Student: The target is a ferrous iron transporter FeoA-like domain-containing protein from unclassified Gammaproteobacteria.

Target sequence: MTLAELKKDQKARIKKINLENPNMIRLMILGLVEDAEIGFISASLGGDPIEFDLYGSAISLRKSEAQEFQVEII

Starting nanobody, numbered sequentially: EVQLVESGGGLVQAGGFLRLSCELRGSIFSLYGYAWFRQAPGKEREFVAGMTRNGYSFEFVKGRFTISRDNAKSTVYLQMSSLKPEDTAIYFCARIGFRGGLGLGEIDEYWGRGTQVTVSS

This is the structural model for those sequences.
């Protein structure tokens, strides 16, 4: 499943990242790397953008960005 | 104010070694991730290596380039080995992190002016 499919009250671990998208590099440098733990915070009406908890910090991703991360529910 | 100062570039023969340095001034070094990019003439700037705030590193040049840092010196390094003429480029250091708070577009990026690396055959 992708990070874009994460729902309320769920946490996940990042397993794979699409590195062919150059925008993913910047997100990785921010901490969205393999084995990072990430939680759902909220989604805007329409489901985009989506806010996630990354080690106590909030990060907002577009749905298209979140789709580039494969995750495993934890 | 906030500055990234690259150094260590120069002319080197193929097969040679260089270590690039990038010193952060005017900001707290440990709060950010860092990256090296390069731009060859007529090409778009491309990612070379990066490191998260927590020290997780990743490199795109097939086992020849390694990113590291020294927190005490507020400096990020790029160790370059087995250099090839196609590695000829201007190498740029970037500081990447959050400006803080919630919302889209709160990624904060600062870029150095770059250091030239020229690899002759």

Tutor: All structures and effects here come from computed models and interface scores, not from experiments.

Student: The first variant puts R53K, G97V and E109D into the nanobody. R53 grazes target I29, G97 grazes target L30, and E109 forms a salt bridge with target R26. What happens?

Tutor: It is a far poorer predicted binder, with no reliable pose. Valine may crowd a tight spot, or aspartate may reach less well, but the substitutions cannot be separated.

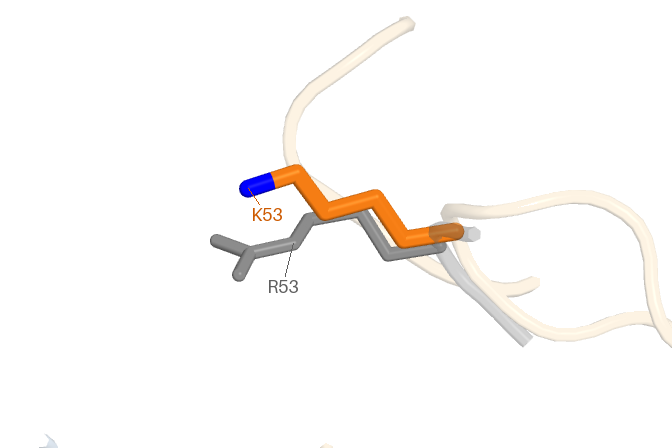
R53K overlaid on the earlier pose, with the old side chain gray, the new one orange, and no target residue (blue in these close-ups) near enough to draw. The close-ups each come from a single predicted structure, whose polar contacts are dashed; some don't hold up in repeat predictions, and the text doesn't count them.

Student: What about F58L, G97T and I107L? F58 rests on target M28 and I29, while I107 and, faintly, G97 touch target L30.

Tutor: This is far inferior by the score and has no dependable placement. Both failed variants put a branched side chain at binder position 97, which may lack room for one.

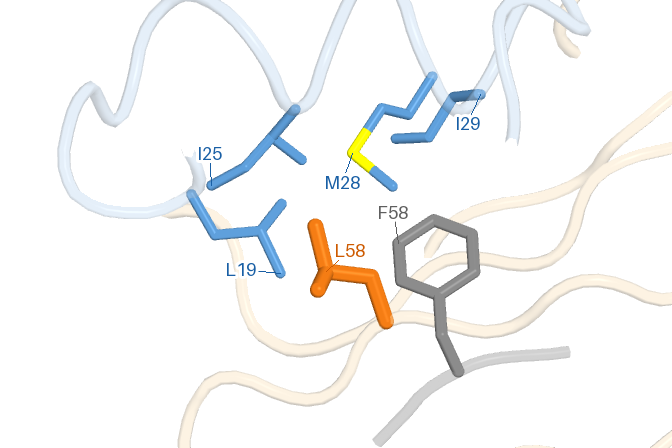
F58L near target L19, I25, M28 and I29.

Student: And F58I with F98Y? F58 contacts target M28 and I29; F98 lies against target L30 and I59.

Tutor: The score is essentially unchanged, so the start remains the incumbent. I58 meets target M28 and V33, Y98 keeps the old ring's partners, and binder F47 picks up target I29. It looks like an even exchange of hydrophobic contacts.

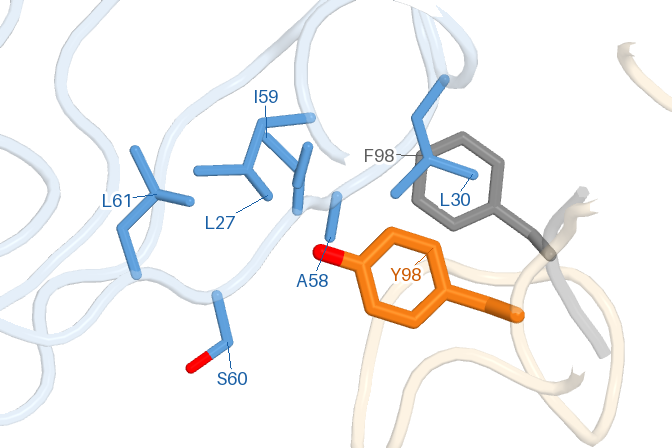
F98Y near target L30, I59 and S60.

Student: Next come Y34F and Y56F. Y34 brushes target I29, and Y56 leans on target V33.

Tutor: Predicted affinity is about the same, and neither is kept. Both rings retain their contacts, suggesting the hydroxyls contribute little. Binder I107 also reaches target R26.

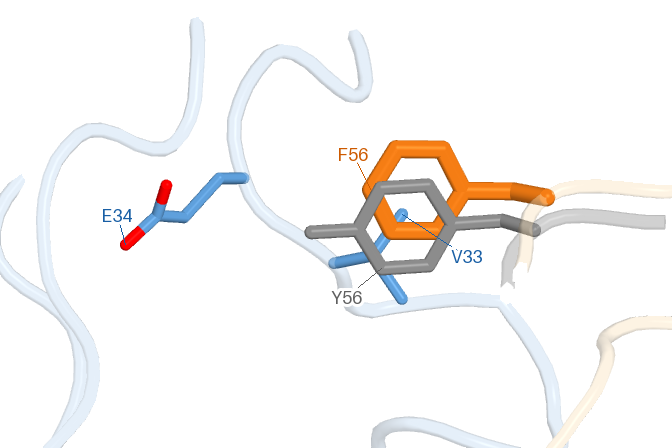
Y56F beside target V33 and E34.

Student: Suppose F58I and F98Y return with G105S, where the glycine has no steady target contact?

Tutor: That is a better predicted binder, and it becomes the incumbent. I58 covers target M28, I29 and V33, Y98 adds a hydrogen bond to the backbone of target S60, and binder I107 meets target R26. Since the pair alone was neutral, G105S makes the difference here. The serine has no steady contact either, so it may act by shaping CDR3.

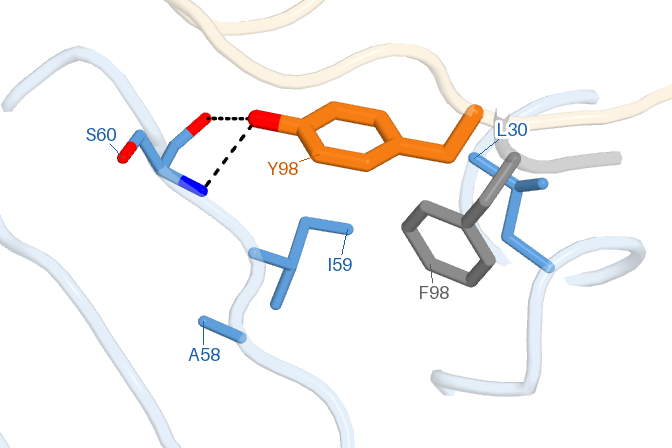
F98Y with target L30, I59 and S60.

Student: How do I96F and Y98M fare? I96 sits on target I29 and L30; Y98 contacts target L30 and I59 and bonds to S60.

Tutor: They are expected to reduce affinity. F96 trades target L30 for R26, and M98 keeps the packing but not the hydrogen bond. Binder I58 also leaves target I29 as A35 reaches it. Any of those losses could matter.

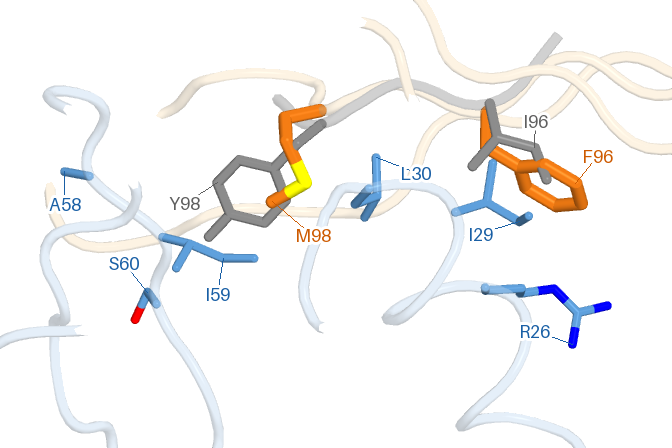
Y98M and I96F around target R26, I29, L30, I59 and S60.

Student: What if Y98R replaces that same tyrosine, alongside L102F at a leucine with no stable target partner?

Tutor: The variant is inferior by the score. R98 touches target I59 and bonds to the backbone of A58, but loses L30 and S60; F102 finds no partner. Arginine probably covers this hydrophobic patch less well than a ring.

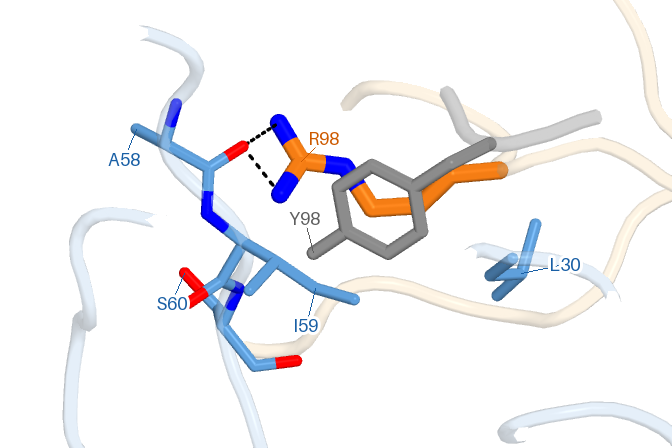
Y98R near target L30, A58, I59 and S60.

Student: Consider G33D, R53K and Y98H. G33 skims target I29, R53 skims target I29 and S57, and Y98 holds target L30, I59 and S60.

Tutor: This is a much poorer predicted binder, without a trustworthy pose. A charge beside hydrophobic target I29 could be costly, though the other substitutions may contribute.

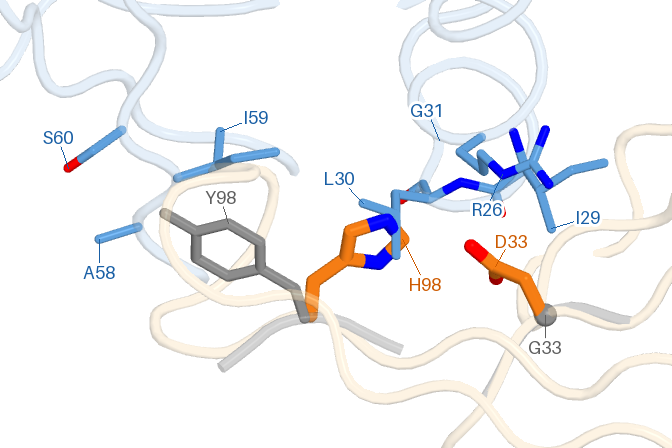
Y98H and G33D overlaid on the earlier pose, near target I29, L30, I59 and S60.

Student: And G33L, G50N and L102N? Both glycines lightly touch target I29, while L102 has no steady contact.

Tutor: By the score it is far inferior, and no convincing pose emerges. Enlarging both glycines may leave too little space for target I29.

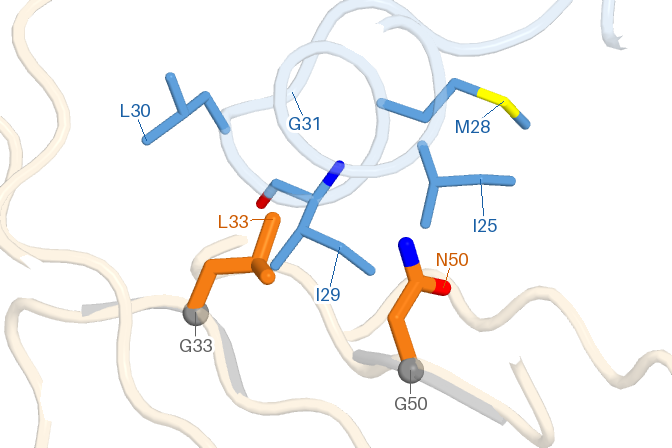
G50N and G33L overlaid on the earlier pose, around target M28, I29 and L30.

Student: What of I96M and G101E? I96 contacts target I29 and L30, and G101 grazes target S60.

Tutor: Expect reduced affinity. E101 has no steady partner, binder I58 loses target V33, and binder F60 loses target L19. Like phenylalanine earlier, M96 swaps target L30 for R26, suggesting that isoleucine's shape fits better.

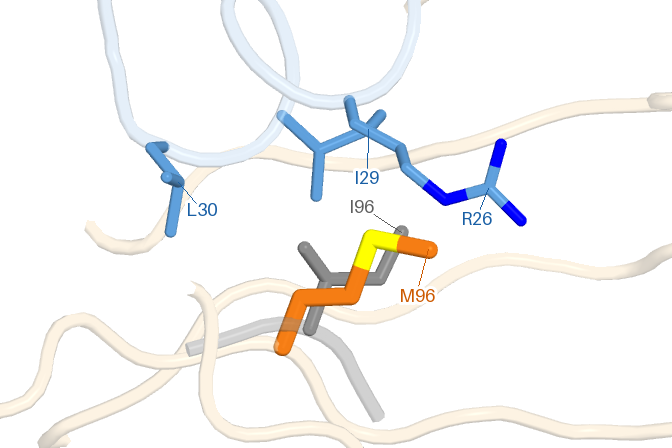
I96M beside target R26, I29 and L30.

Student: Now G33F, M51L and L102Q. G33 and M51 only brush target I29, and L102 lacks a partner.

Tutor: It is a poorer predicted binder. Yet F33 packs against target I29 and L30, Q102 meets target P49 and hydrogen-bonds to R62, and L51 changes little. Binder R53 and N54 also gain contacts, with target I29 and Y55 respectively. The contacts do not explain the decline.

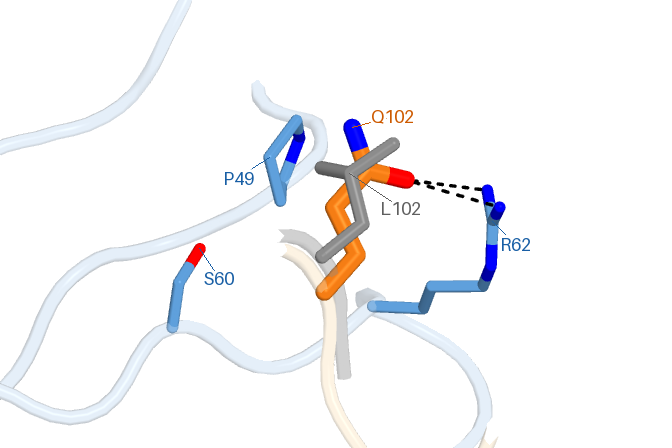
L102Q near target P49, S60 and R62.

Student: How about G33S, N54F and Y56F? G33 skims target I29, N54 has no steady contact, and Y56 rests on target V33.

Tutor: This variant is superior by the score and takes over as incumbent. S33 touches target I29 and hydrogen-bonds to its backbone. F54 spreads over target G31, L54, Y55 and S57, and F56 moves to target Y55. Binder A35 and F37 reach target I29 as I58 leaves it, and binder R53 bonds to the backbone of target L30. A small hydrogen-bond donor and a broad ring plausibly both help, but neither is tested alone.

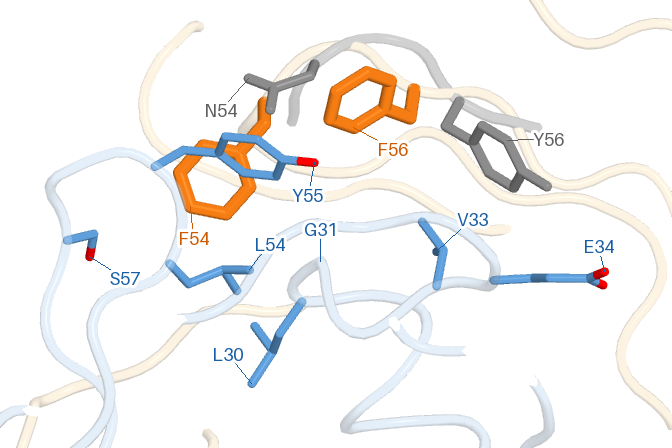
N54F and Y56F near target G31, V33, L54, Y55 and S57.

Student: Then T52I, G101Y and E109V? T52 lies on target I29 and G31, G101 grazes target S60, and E109 packs and pairs with target R26.

Tutor: Affinity is expected to fall sharply, and the pose is uncertain. Valine cannot form the salt bridge, and the other two add bulk that may not fit.

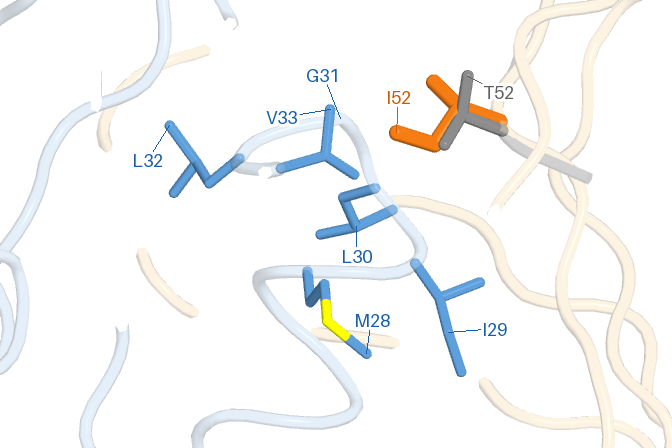
T52I overlaid on the earlier pose, near target I29, L30 and G31.

Student: What do L31A and L102V do? L31 has no steady contact, while L102 now touches target P49.

Tutor: They are expected to enhance affinity, and both enter the incumbent. V102 contacts target P49 and R62, and binder I107 gains target L27, though binder R53 loses a hydrogen bond to target S57. The shorter valine may let CDR3 settle closer. A31 makes no steady contact, but an indirect contribution is possible.

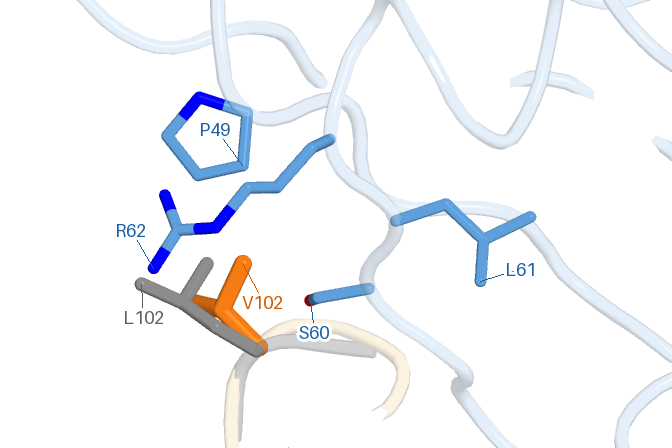
L102V beside target P49 and R62.

Student: Take F54E and E109Y. F54 covers target G31, L54, Y55 and S57, and E109 pairs with target R26.

Tutor: The result is far inferior by the score. E54 keeps only target Y55, and Y109 touches target R26 without a salt bridge. Despite gains elsewhere, binder A35 and F37 lose target I29, and F47 loses target M28. Giving up both ring coverage and charge pairing probably unsettles the interface.

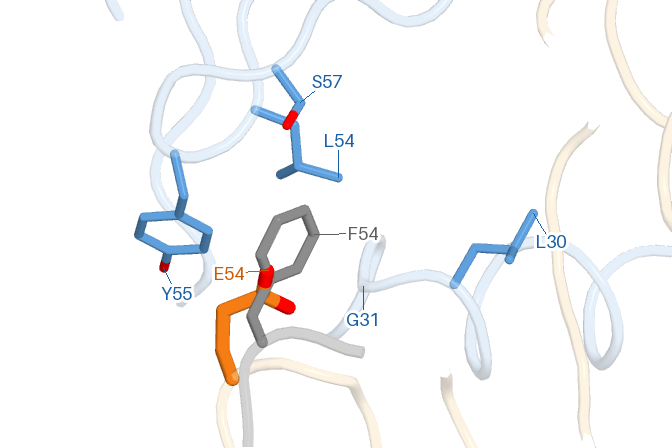
F54E near target G31, L54, Y55 and S57.

Student: And A35V with E109D? A35 touches target I29, and E109 has its packing and salt bridge with target R26.

Tutor: That is a far poorer predicted binder. V35 still touches target I29, and D109 keeps the salt bridge but not the packing. Binder F37, F60 and I96 lose target I29, M28 and L30, respectively. Valine may wedge the surfaces apart, or aspartate may be too short; the salt bridge alone does not suffice.

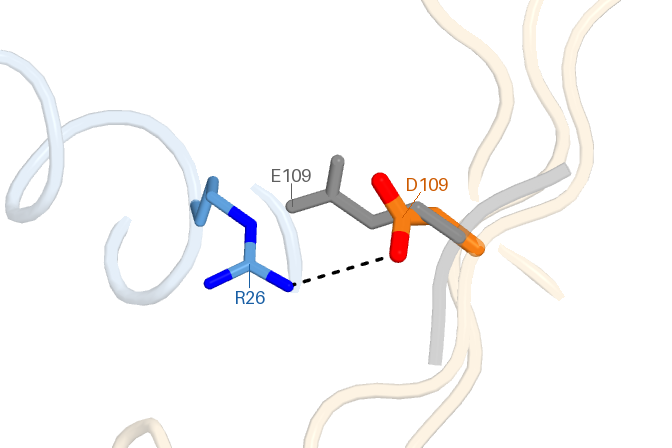
E109D beside target R26.

Student: What about V102D and E109Y? V102 rests on target P49 and R62, and E109 pairs with target R26.

Tutor: A large reduction in affinity is expected. D102 has no steady contact, not even with positively charged target R62, and Y109 merely brushes target R26 and I29. Some contacts appear elsewhere, but binder A35, F37 and F47 suffer the same losses as before, possibly through the shared E109Y.

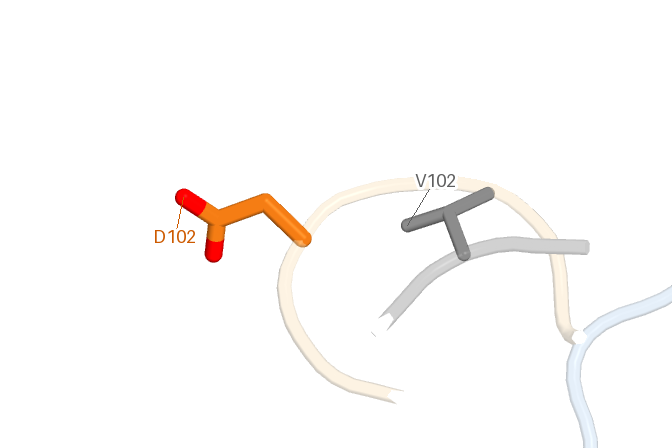
V102D with the old binder overlaid on the new pose and no target residue near enough to draw.

Student: Suppose F54L, I58L and Y98G? F54 spans target G31, L54, Y55 and S57; I58 touches target M28 and V33; Y98 holds target L30, I59 and S60.

Tutor: It scores as far inferior. L54 retains only target Y55 and G98 loses its contacts, although L58 adds target I29. Binder A35, F37 and F47 lose contacts again, so that pattern is not unique to E109Y. Removing both rings likely sacrifices too much buried surface.

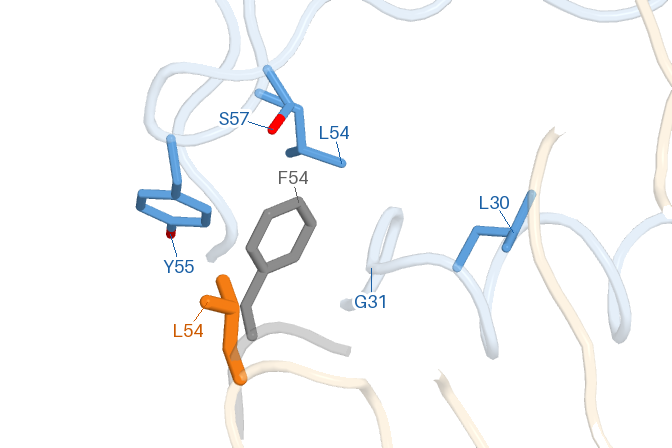
F54L near target G31, L54, Y55 and S57.

Student: How do F56N, I58T and G101Y compare? F56 leans on target Y55, I58 on target M28 and V33, and G101 grazes target S60.

Tutor: They make a much poorer predicted binder. N56 shifts to target V33, T58 keeps only target M28, and Y101 still just grazes target S60. Binder F54 loses target S57, and I107 loses target L27. The smaller polar residues probably suit this hydrophobic surface poorly.

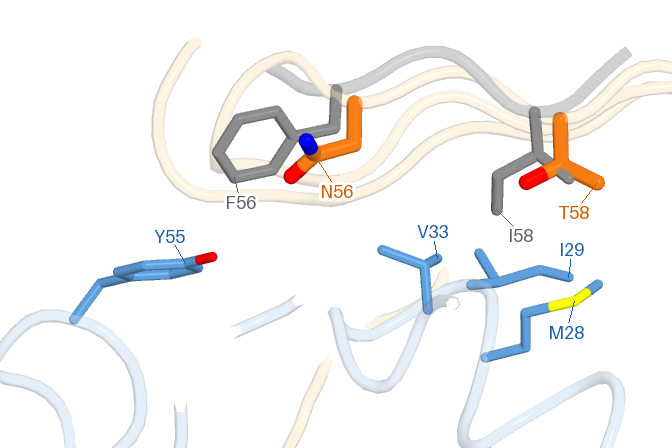
I58T and F56N near target M28, I29, V33 and Y55.

Student: Which design is best overall?

Tutor: The incumbent carrying L31A, G33S, N54F, Y56F, F58I, F98Y, L102V and G105S. It is a far better predicted binder than the start, with a confidently modelled interface.

Its sequence: EVQLVESGGGLVQAGGFLRLSCELRGSIFSAYSYAWFRQAPGKEREFVAGMTRFGFSIEFVKGRFTISRDNAKSTVYLQMSSLKPEDTAIYFCARIGYRGGVGLSEIDEYWGRGTQVTVSS

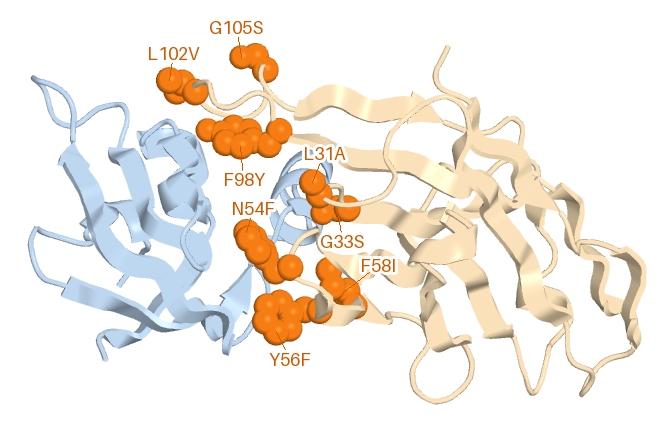
The final complex, with the target pale blue, the binder pale orange, and side chains that differ from the start as orange spheres.

Student: So what does this target want from a binder?

Tutor: The predictions favor a close hydrophobic fit around the target's helical I25, M28, I29 and L30. Binder F37, F47, I58, F60, I96 and I107 supply it, with small S33 and A35 against target I29.

On the neighboring strands, they favor rings: binder F54 and F56 by target Y55, and Y98 on target I59, bonded to the backbone of S60. Binder V102 suits target P49 and R62, G103 and L104 add hydrogen bonds to target S60 and E65, and E109 offers both charge and reach for target R26.

They disfavor bulk at binder positions 33, 35, 50, 97 and 101, losing the rings at 54, 56 or 98, and replacing I96 or E109. These substitutions all came in combinations, so each warning about a single position is an inference.